# A nanobody against a methionine sulfoxide reductase

The target is peptide-methionine (S)-S-oxide reductase from Bacteroidota, or possibly one domain of it: MGYSTVLFQNKKYGVTRTDFNEGRSTKVYAEALGGNDYISFNFYISEKGGQLRPCEMPRDKVIDFLNNYMPI

The starting binder is a nanobody: QWQLVESGGGLVQAGGSLRLSCTASGFTVSTNAMAWYRQTAGNEREWVAFIIRGGLTFYAKSVKGRFTISRDNAKNTVYLQMNSLKPEDTAVYYCATDDGRDGLVLNFDYWGQGTPVTVSS

Computed backbone of the complex, before any changes:
Amino acid sequence: MGYSTVLFQNKKYGVTRTDFNEGRSTKVYAEALGGNDYISFNFYISEKGGQLRPCEMPRDKVIDFLNNYMPI
Amino acid sequence: QWQLVESGGGLVQAGGSLRLSCTASGFTVSTNAMAWYRQTAGNEREWVAFIIRGGLTFYAKSVKGRFTISRDNAKNTVYLQMNSLKPEDTAVYYCATDDGRDGLVLNFDYWGQGTPVTVSS
Repeated sequence: MGYSTVLFQNKKYGVTRTDFNEGRSTKVYAEALGGNDYISFNFYISEKGGQLRPCEMPRDKVIDFLNNYMPI
Repeated sequence: QWQLVESGGGLVQAGGSLRLSCTASGFTVSTNAMAWYRQTAGNEREWVAFIIRGGLTFYAKSVKGRFTISRDNAKNTVYLQMNSLKPEDTAVYYCATDDGRDGLVLNFDYWGQGTPVTVSS
């Protein structure tokens, strides 16, 4: 499990990561430190790839986060 | 066309370190998921590490804490830093990428030729 901080859309987000199933499944939860936004998705590993599945949010929101966050 | 060229493999004693490199051409590593896999004789390829767009990294349990995947976008290169090597890490290591078309579904259809790593006891 892990915690880190990133910058996204000019706001700081706390990012929590939890690994399951021998590392083949991962939950990522990013919450704005100012309080009112979050990004949540799972990542599942397969034999020749993987899949990111948003947790009750639009796929474009998850893709936007992944493309534009900056570790700090 | 898209090419992946691995380098950096070799013979190392247990407990030692190696850094593998995978240089891409035809596409930009930052827009694709990149992975390291390995294969021993008589076995299926096994996943070692992913780096997906945005820089998130994922590791197989057997290598977590010892191996680090990283990306240098300026050199269009992905690395696998392998520390605390064990004889069980002996394998041919392959770099792979997806086609970058779907941001959520990753299919690794493009592979390098592999670089062999031997860890002696």

Numbering runs sequentially along each chain and follows no antibody scheme. All structures and effects on binding come from computation, not experiment.

The site includes a strand surface bearing target Arg17, Thr26, Phe41, Phe43 and Ile45, covered by the binder's CDR2 loop. Beside it, the target segment from Ser46 to Leu52 offers backbone hydrogen bonds to CDR3. Both loops also reach a target helix carrying Arg59, Ile63, Leu66 and Asn67. Each mutant is compared with the parent sequence, meaning the best design so far.

## The helix and the edge of the site

Is a mutant with glutamate in place of binder Gly54 and arginine in place of Val105 a downgrade from the starting design?

Result: No, it is a predicted upgrade, and both mutations carry forward. In CDR2, Gly54 makes a backbone hydrogen bond to target Tyr69, whereas Glu54 rests against Leu66. In CDR3, Arg105 touches target Gln51 as valine did. Binder Arg53 loses its hydrogen bond to target Asn67, while binder Tyr37 gains one to the Ser46 backbone. This mutant alone cannot assign credit to either mutation.

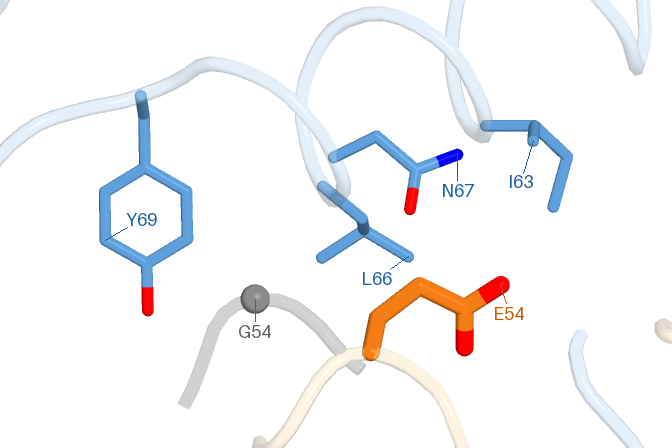
Glutamate (orange) in place of binder Gly54 (gray), with target Ile63, Leu66, Asn67 and Tyr69 in blue. In every panel, a dashed line is a polar contact in that particular model; the text follows the consensus of the predictions, so the two can differ.

If we put tryptophan in place of binder Glu54, do we lose affinity?

Result: No, predicted affinity rises, and this becomes the parent sequence. Trp54 keeps the contact with target Leu66, lies against Asn67 and hydrogen-bonds to it. The indole plausibly suits this partly polar helix face by combining a broad nonpolar surface with a hydrogen-bond donor.

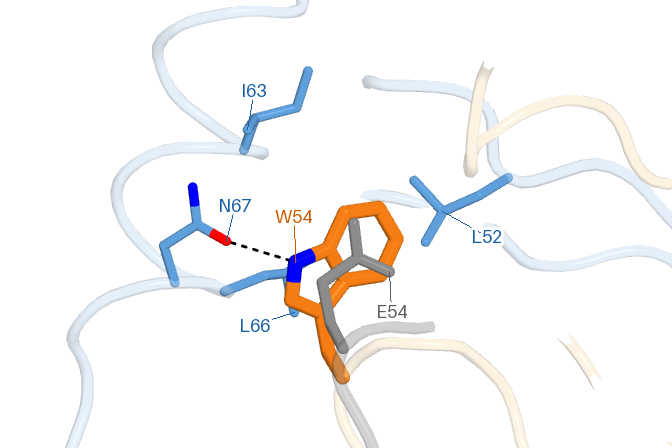
Tryptophan in place of binder Glu54, with target Leu52, Ile63, Leu66 and Asn67.

## CDR2 and CDR3 across the strands and helix

Could tyrosine in place of binder Thr57 weaken the interaction?

Result: Yes, it is predicted to weaken it greatly, so threonine stays. Either residue hydrogen-bonds to target Arg17 through its backbone, and the contacts do not explain the loss.

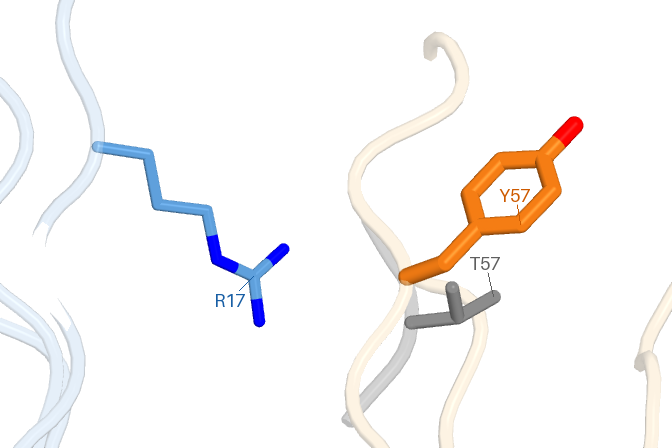
Tyrosine in place of binder Thr57, with target Arg17.

Up, down or flat: how does leucine in place of binder Trp54 affect binding?

Result: Sharply down in the prediction, and tryptophan is kept. The mutant cannot be placed reliably on the target, so its contacts are unknown. Leucine lacks the ring that covers target Leu66 and Asn67 and has no side-chain donor, which suggests that hydrophobicity alone is insufficient.

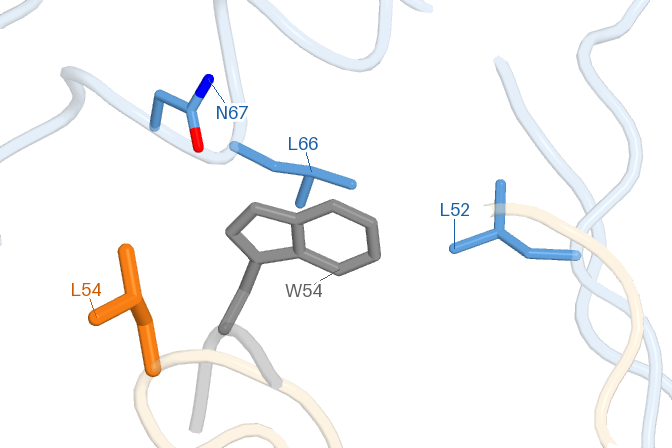
Leucine in place of binder Trp54, laid onto the parent's pose, with target Leu52, Leu66 and Asn67.

How would you characterise binding with glycine in place of binder Leu106?

Result: Predicted binding is severely impaired, and leucine stays. This CDR3 side chain sits against target Phe43, Gly49 and Gly50. Glycine preserves the backbone hydrogen bond with Gly50 but gives up that packing, probably leaving a gap and a looser loop.

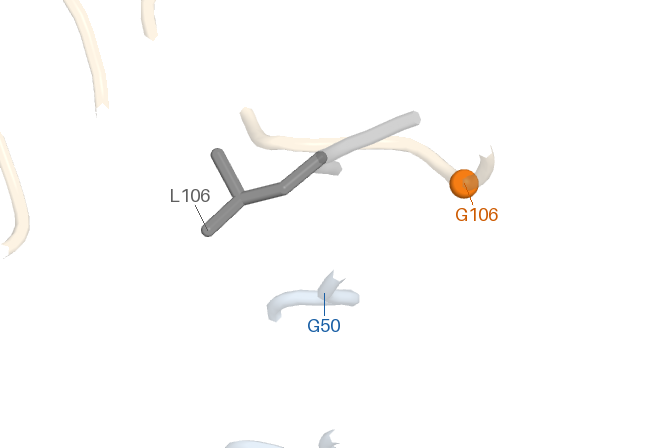
Glycine in place of binder Leu106, with target Gly50 and the parent laid onto the mutant's pose.

Should lysine in place of binder Phe58 be considered a downgrade?

Result: Yes, a large predicted downgrade, which is discarded. Phe58 in CDR2 lies across target Arg17, Thr26 and Phe43. No dependable arrangement emerges for the mutant, but losing the ring and bringing a positive charge near Arg17 could both hurt.

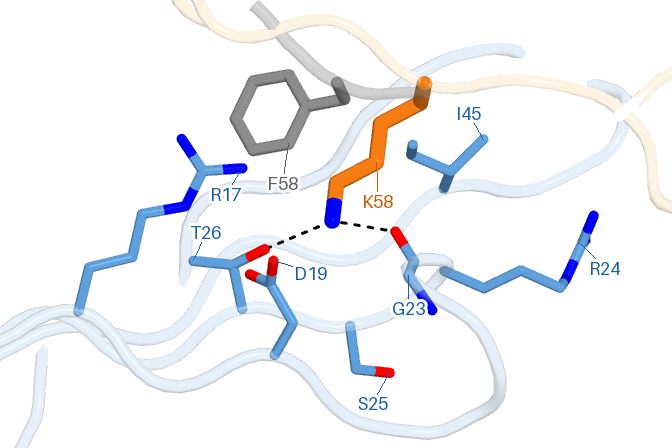
Lysine in place of binder Phe58, with target residues including Arg17, Asp19, Thr26 and Ile45.

Does asparagine in place of binder Trp54 cost us affinity?

Result: Yes, computed affinity falls steeply, and the parent sequence stands. Asn54 hydrogen-bonds to the backbones of target Asn67 and Tyr69 and touches Tyr69, but the packing against Leu66 and Asn67 disappears. The new polar contacts apparently cannot replace the ring's coverage of the helix.

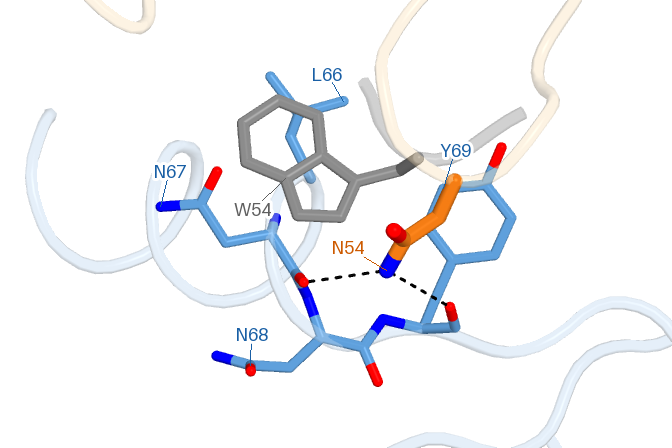
Asparagine in place of binder Trp54, with target Leu66 through Tyr69 and the parent laid onto the mutant's pose.

Could asparagine in place of binder Phe58, together with glycine in place of Leu106, weaken the interaction?

Result: Yes, weaker binding is expected, and neither is kept. Gly106 again loses leucine's packing. Asn58 trades the ring's contacts for hydrogen bonds to target Asp19, Thr26 and the Gly23 backbone. The loss is milder than with Gly106 alone, so these bonds may compensate in this background, though Asn58 is not tested by itself.

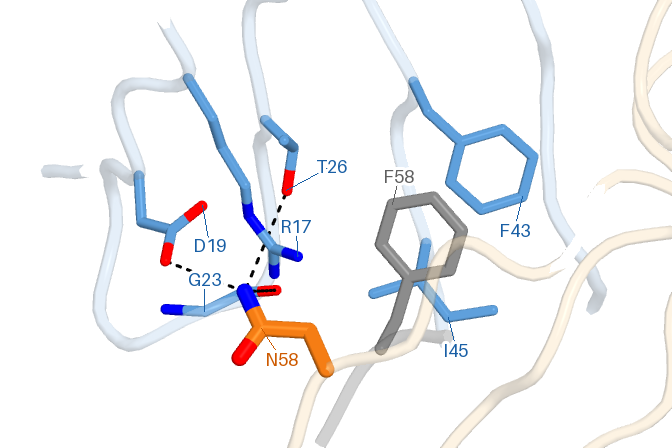
Asparagine in place of binder Phe58, with target residues including Asp19, Gly23, Thr26 and Phe43.

Does binding go up, down or stay flat with valine in place of binder Arg105?

Result: Predicted binding is flat, and arginine remains. In this comparison arginine only grazes target Gly50 and Gln51, while valine rests on Gln51. Their equivalence suggests that position 54 drove the first mutant's gain, although that position now holds tryptophan.

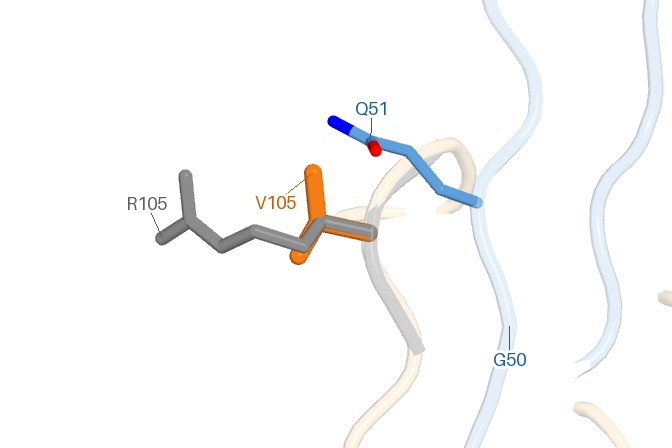
Valine in place of binder Arg105, with target Gly50 and Gln51.

What is the binding outcome of tryptophan in place of binder Thr57?

Result: Modelled binding is greatly impaired, so Thr57 stays. The backbone bond to target Arg17 survives, again leaving no explanation in the contacts. Perhaps small, branched threonine supports a CDR2 shape that bulky aromatics disturb.

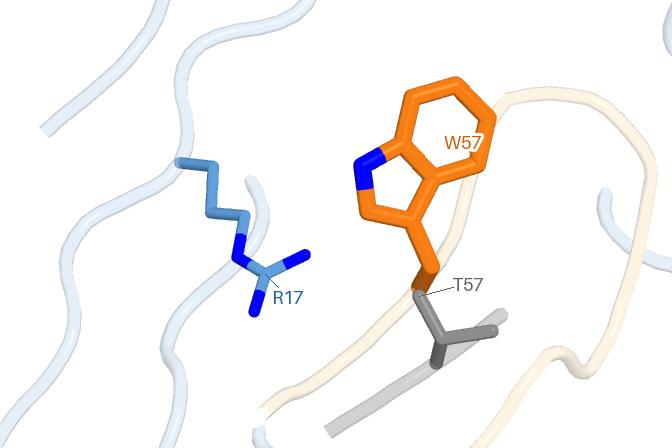
Tryptophan in place of binder Thr57, with target Arg17.

## Around the target's Ser46 to Gly50 turn and the helix

Is tyrosine in place of binder Phe50 a downgrade from the parent sequence?

Result: No, it is a computed upgrade and becomes the new parent sequence. This CDR2 ring still contacts target Phe43, Ile45 and Gly49, and now hydrogen-bonds to the backbones of Ser46 and Gly49. The added hydroxyl seems to satisfy nearby polar groups at no cost in packing.

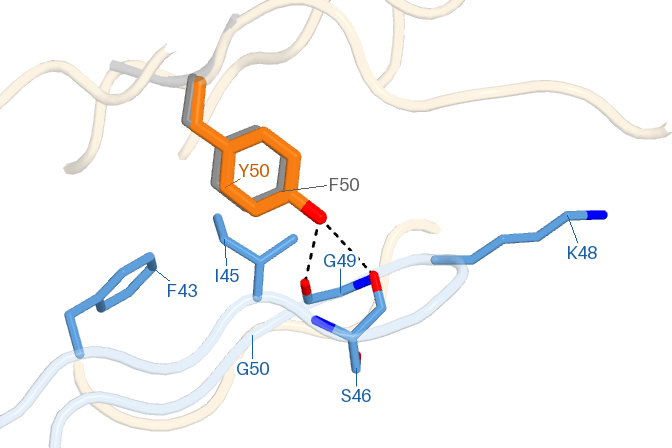
Tyrosine in place of binder Phe50, with target residues including Phe43, Ile45, Ser46 and Gly49.

With Tyr50 present, do we lose affinity by putting asparagine in place of binder Trp54?

Result: Yes, predicted affinity drops heavily, and tryptophan stays. In the parent sequence it spans target Ile63, Leu66 and Asn67, whereas the mutant's placement is uncertain. Tyr50 apparently cannot make up for removing this ring.

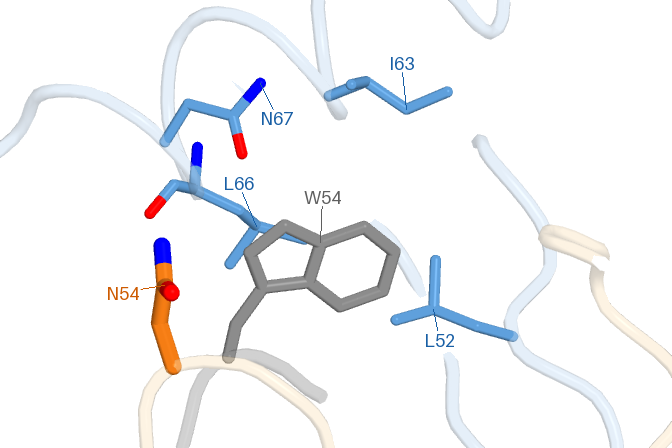
Asparagine in place of binder Trp54, laid onto the parent's pose, with target Leu52, Ile63, Leu66 and Asn67.

Might glutamate in place of binder Phe108 weaken the interaction?

Result: Yes, much weaker binding is predicted, and the mutation is dropped. Phe108 in CDR3 covers target Lys48 and Gly49 and pairs backbones with Lys48. Glu108 touches Gly49 and hydrogen-bonds to its backbone, but loses Lys48. Despite the opposite charges no salt bridge appears, so this turn seems better served by a ring.

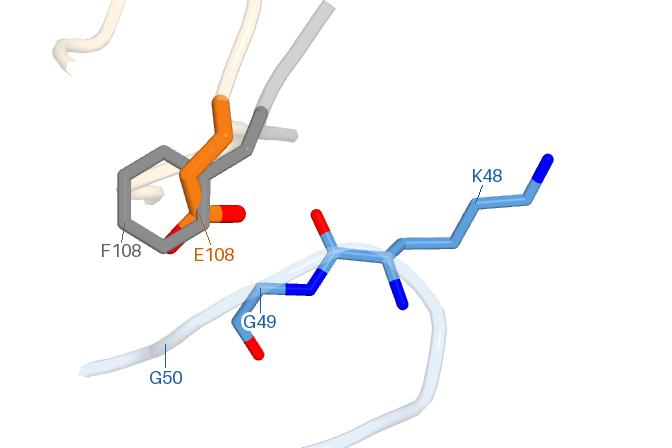
Glutamate in place of binder Phe108, with target Lys48, Gly49 and Gly50.

## The target's Phe41 and Phe43 patch and its neighbours

Up, down or flat: what follows from isoleucine in place of binder Leu56 plus valine in place of Leu106?

Result: Computed binding goes far down, and both leucines stay. Leu56 in CDR2 contacts target Phe41, whereas Ile56 merely brushes Arg17, Leu66 and Tyr69. Val106 keeps the backbone bond with target Gly50 but loses leucine's packing, and binder Tyr50 loses its bonds to Ser46 and Gly49. Branching nearer the backbone may fit poorly, though the two effects cannot be separated.

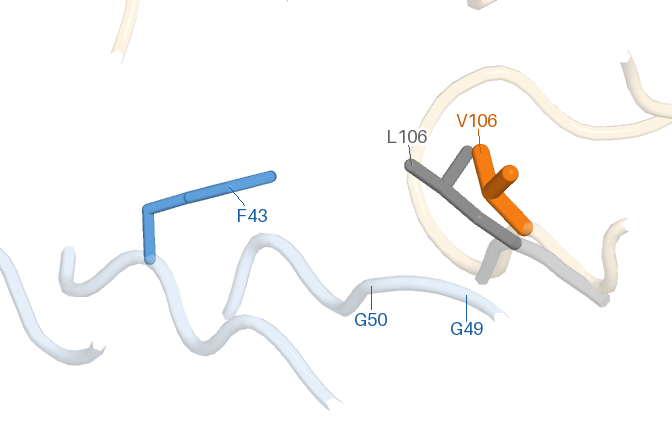
Valine in place of binder Leu106, with target Phe43, Gly49 and Gly50.

How would you describe binding with serine in place of binder Trp54 and leucine in place of Phe58?

Result: It is predicted to be badly impaired, and neither mutation carries forward. The modelled complex is too uncertain to read contacts from. Removing rings from both the target's helix and its strands probably sacrifices packing, in unknown shares.

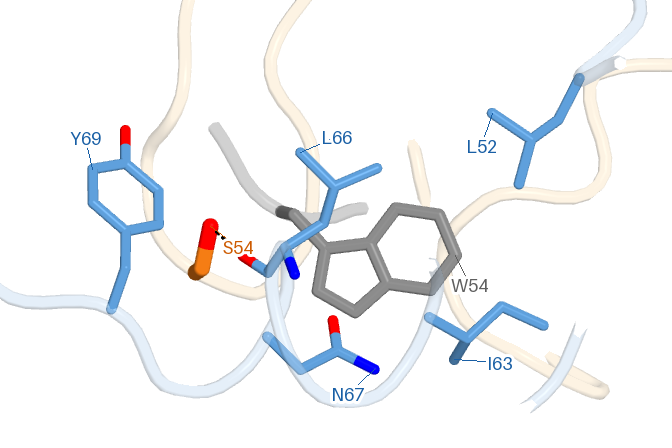
Serine in place of binder Trp54, with target Leu52, Ile63, Leu66, Asn67 and Tyr69.

Does glutamine in place of binder Leu106 count as a downgrade?

Result: Yes, a predicted downgrade, so leucine remains. Gln106 holds the backbone bond with target Gly50 but no longer nestles against Phe43, Gly49 and Gly50. Binder Tyr50 also shifts its hydrogen bonding from target Ser46 and Gly49 to Gly50. A polar amide appears to be a poor substitute beside Phe43.

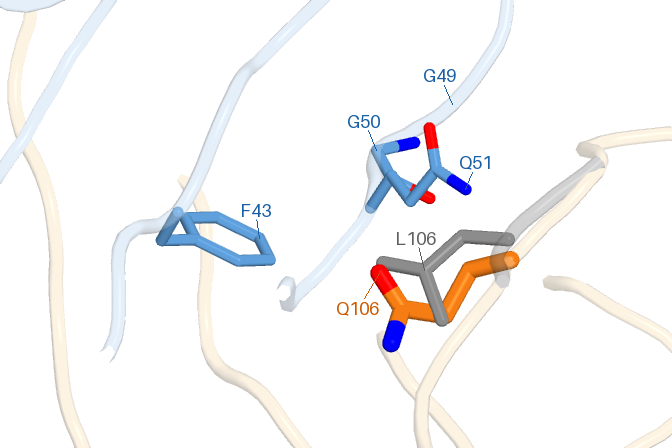
Glutamine in place of binder Leu106, with target Phe43, Gly49, Gly50 and Gln51.

If we put phenylalanine in place of binder Tyr50 and aspartate in place of Phe58, do we lose affinity?

Result: Yes, expected affinity falls a long way, and the parent sequence stands. The mutant has no trustworthy placement. Phe50 undoes an earlier gain by removing the hydroxyl, and Asp58 removes the ring lying on target Arg17, Thr26 and Phe43. Both may contribute.

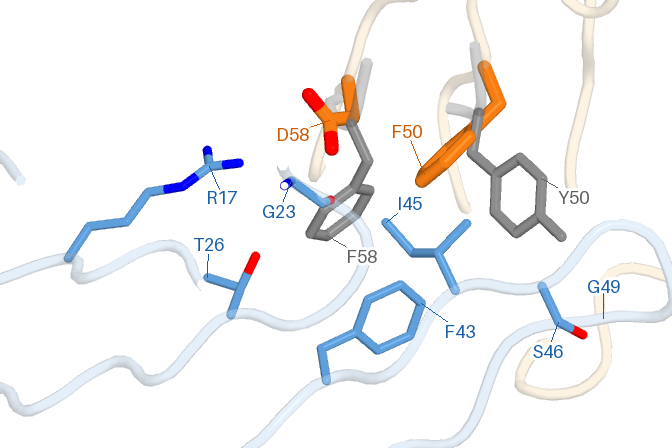
Phenylalanine in place of binder Tyr50 and aspartate in place of Phe58, with target residues including Arg17, Thr26, Phe43 and Ser46.

## The whole interface

The best design carries Tyr50, Trp54 and Arg105, has a confidently modelled interface, and is predicted to bind far better than the start: QWQLVESGGGLVQAGGSLRLSCTASGFTVSTNAMAWYRQTAGNEREWVAYIIRWGLTFYAKSVKGRFTISRDNAKNTVYLQMNSLKPEDTAVYYCATDDGRDGLRLNFDYWGQGTPVTVSS

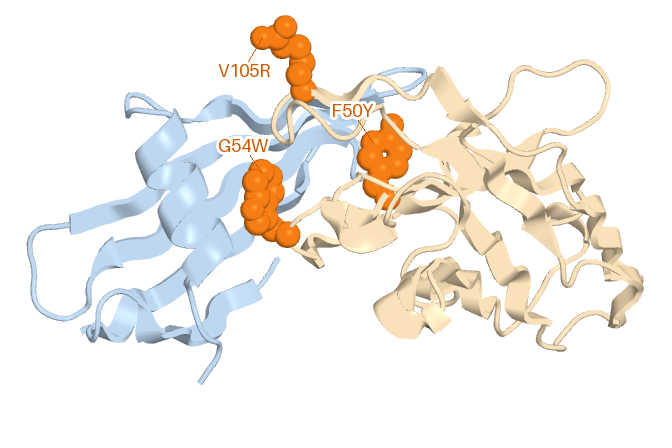
The final complex, with the target pale blue, the binder pale orange and side chains that differ from the start as orange spheres.

The predictions favor a binder that packs broadly and adds hydrogen bonds without giving up that packing. In CDR2, this means tryptophan at 54 against the target helix, tyrosine at 50 reaching the backbone of the turn, and phenylalanine at 58 over the strands. In CDR3, it means leucine at 106 beside target Phe43 and phenylalanine at 108 on target Lys48 and Gly49. Binder position 105 accepts either arginine or valine, and Leu56 is worth keeping, although it is changed only as part of a pair.

The predictions argue against smaller side chains at binder position 54, bulky aromatics at 57, lysine at 58, short or polar residues at 106, and glutamate at 108.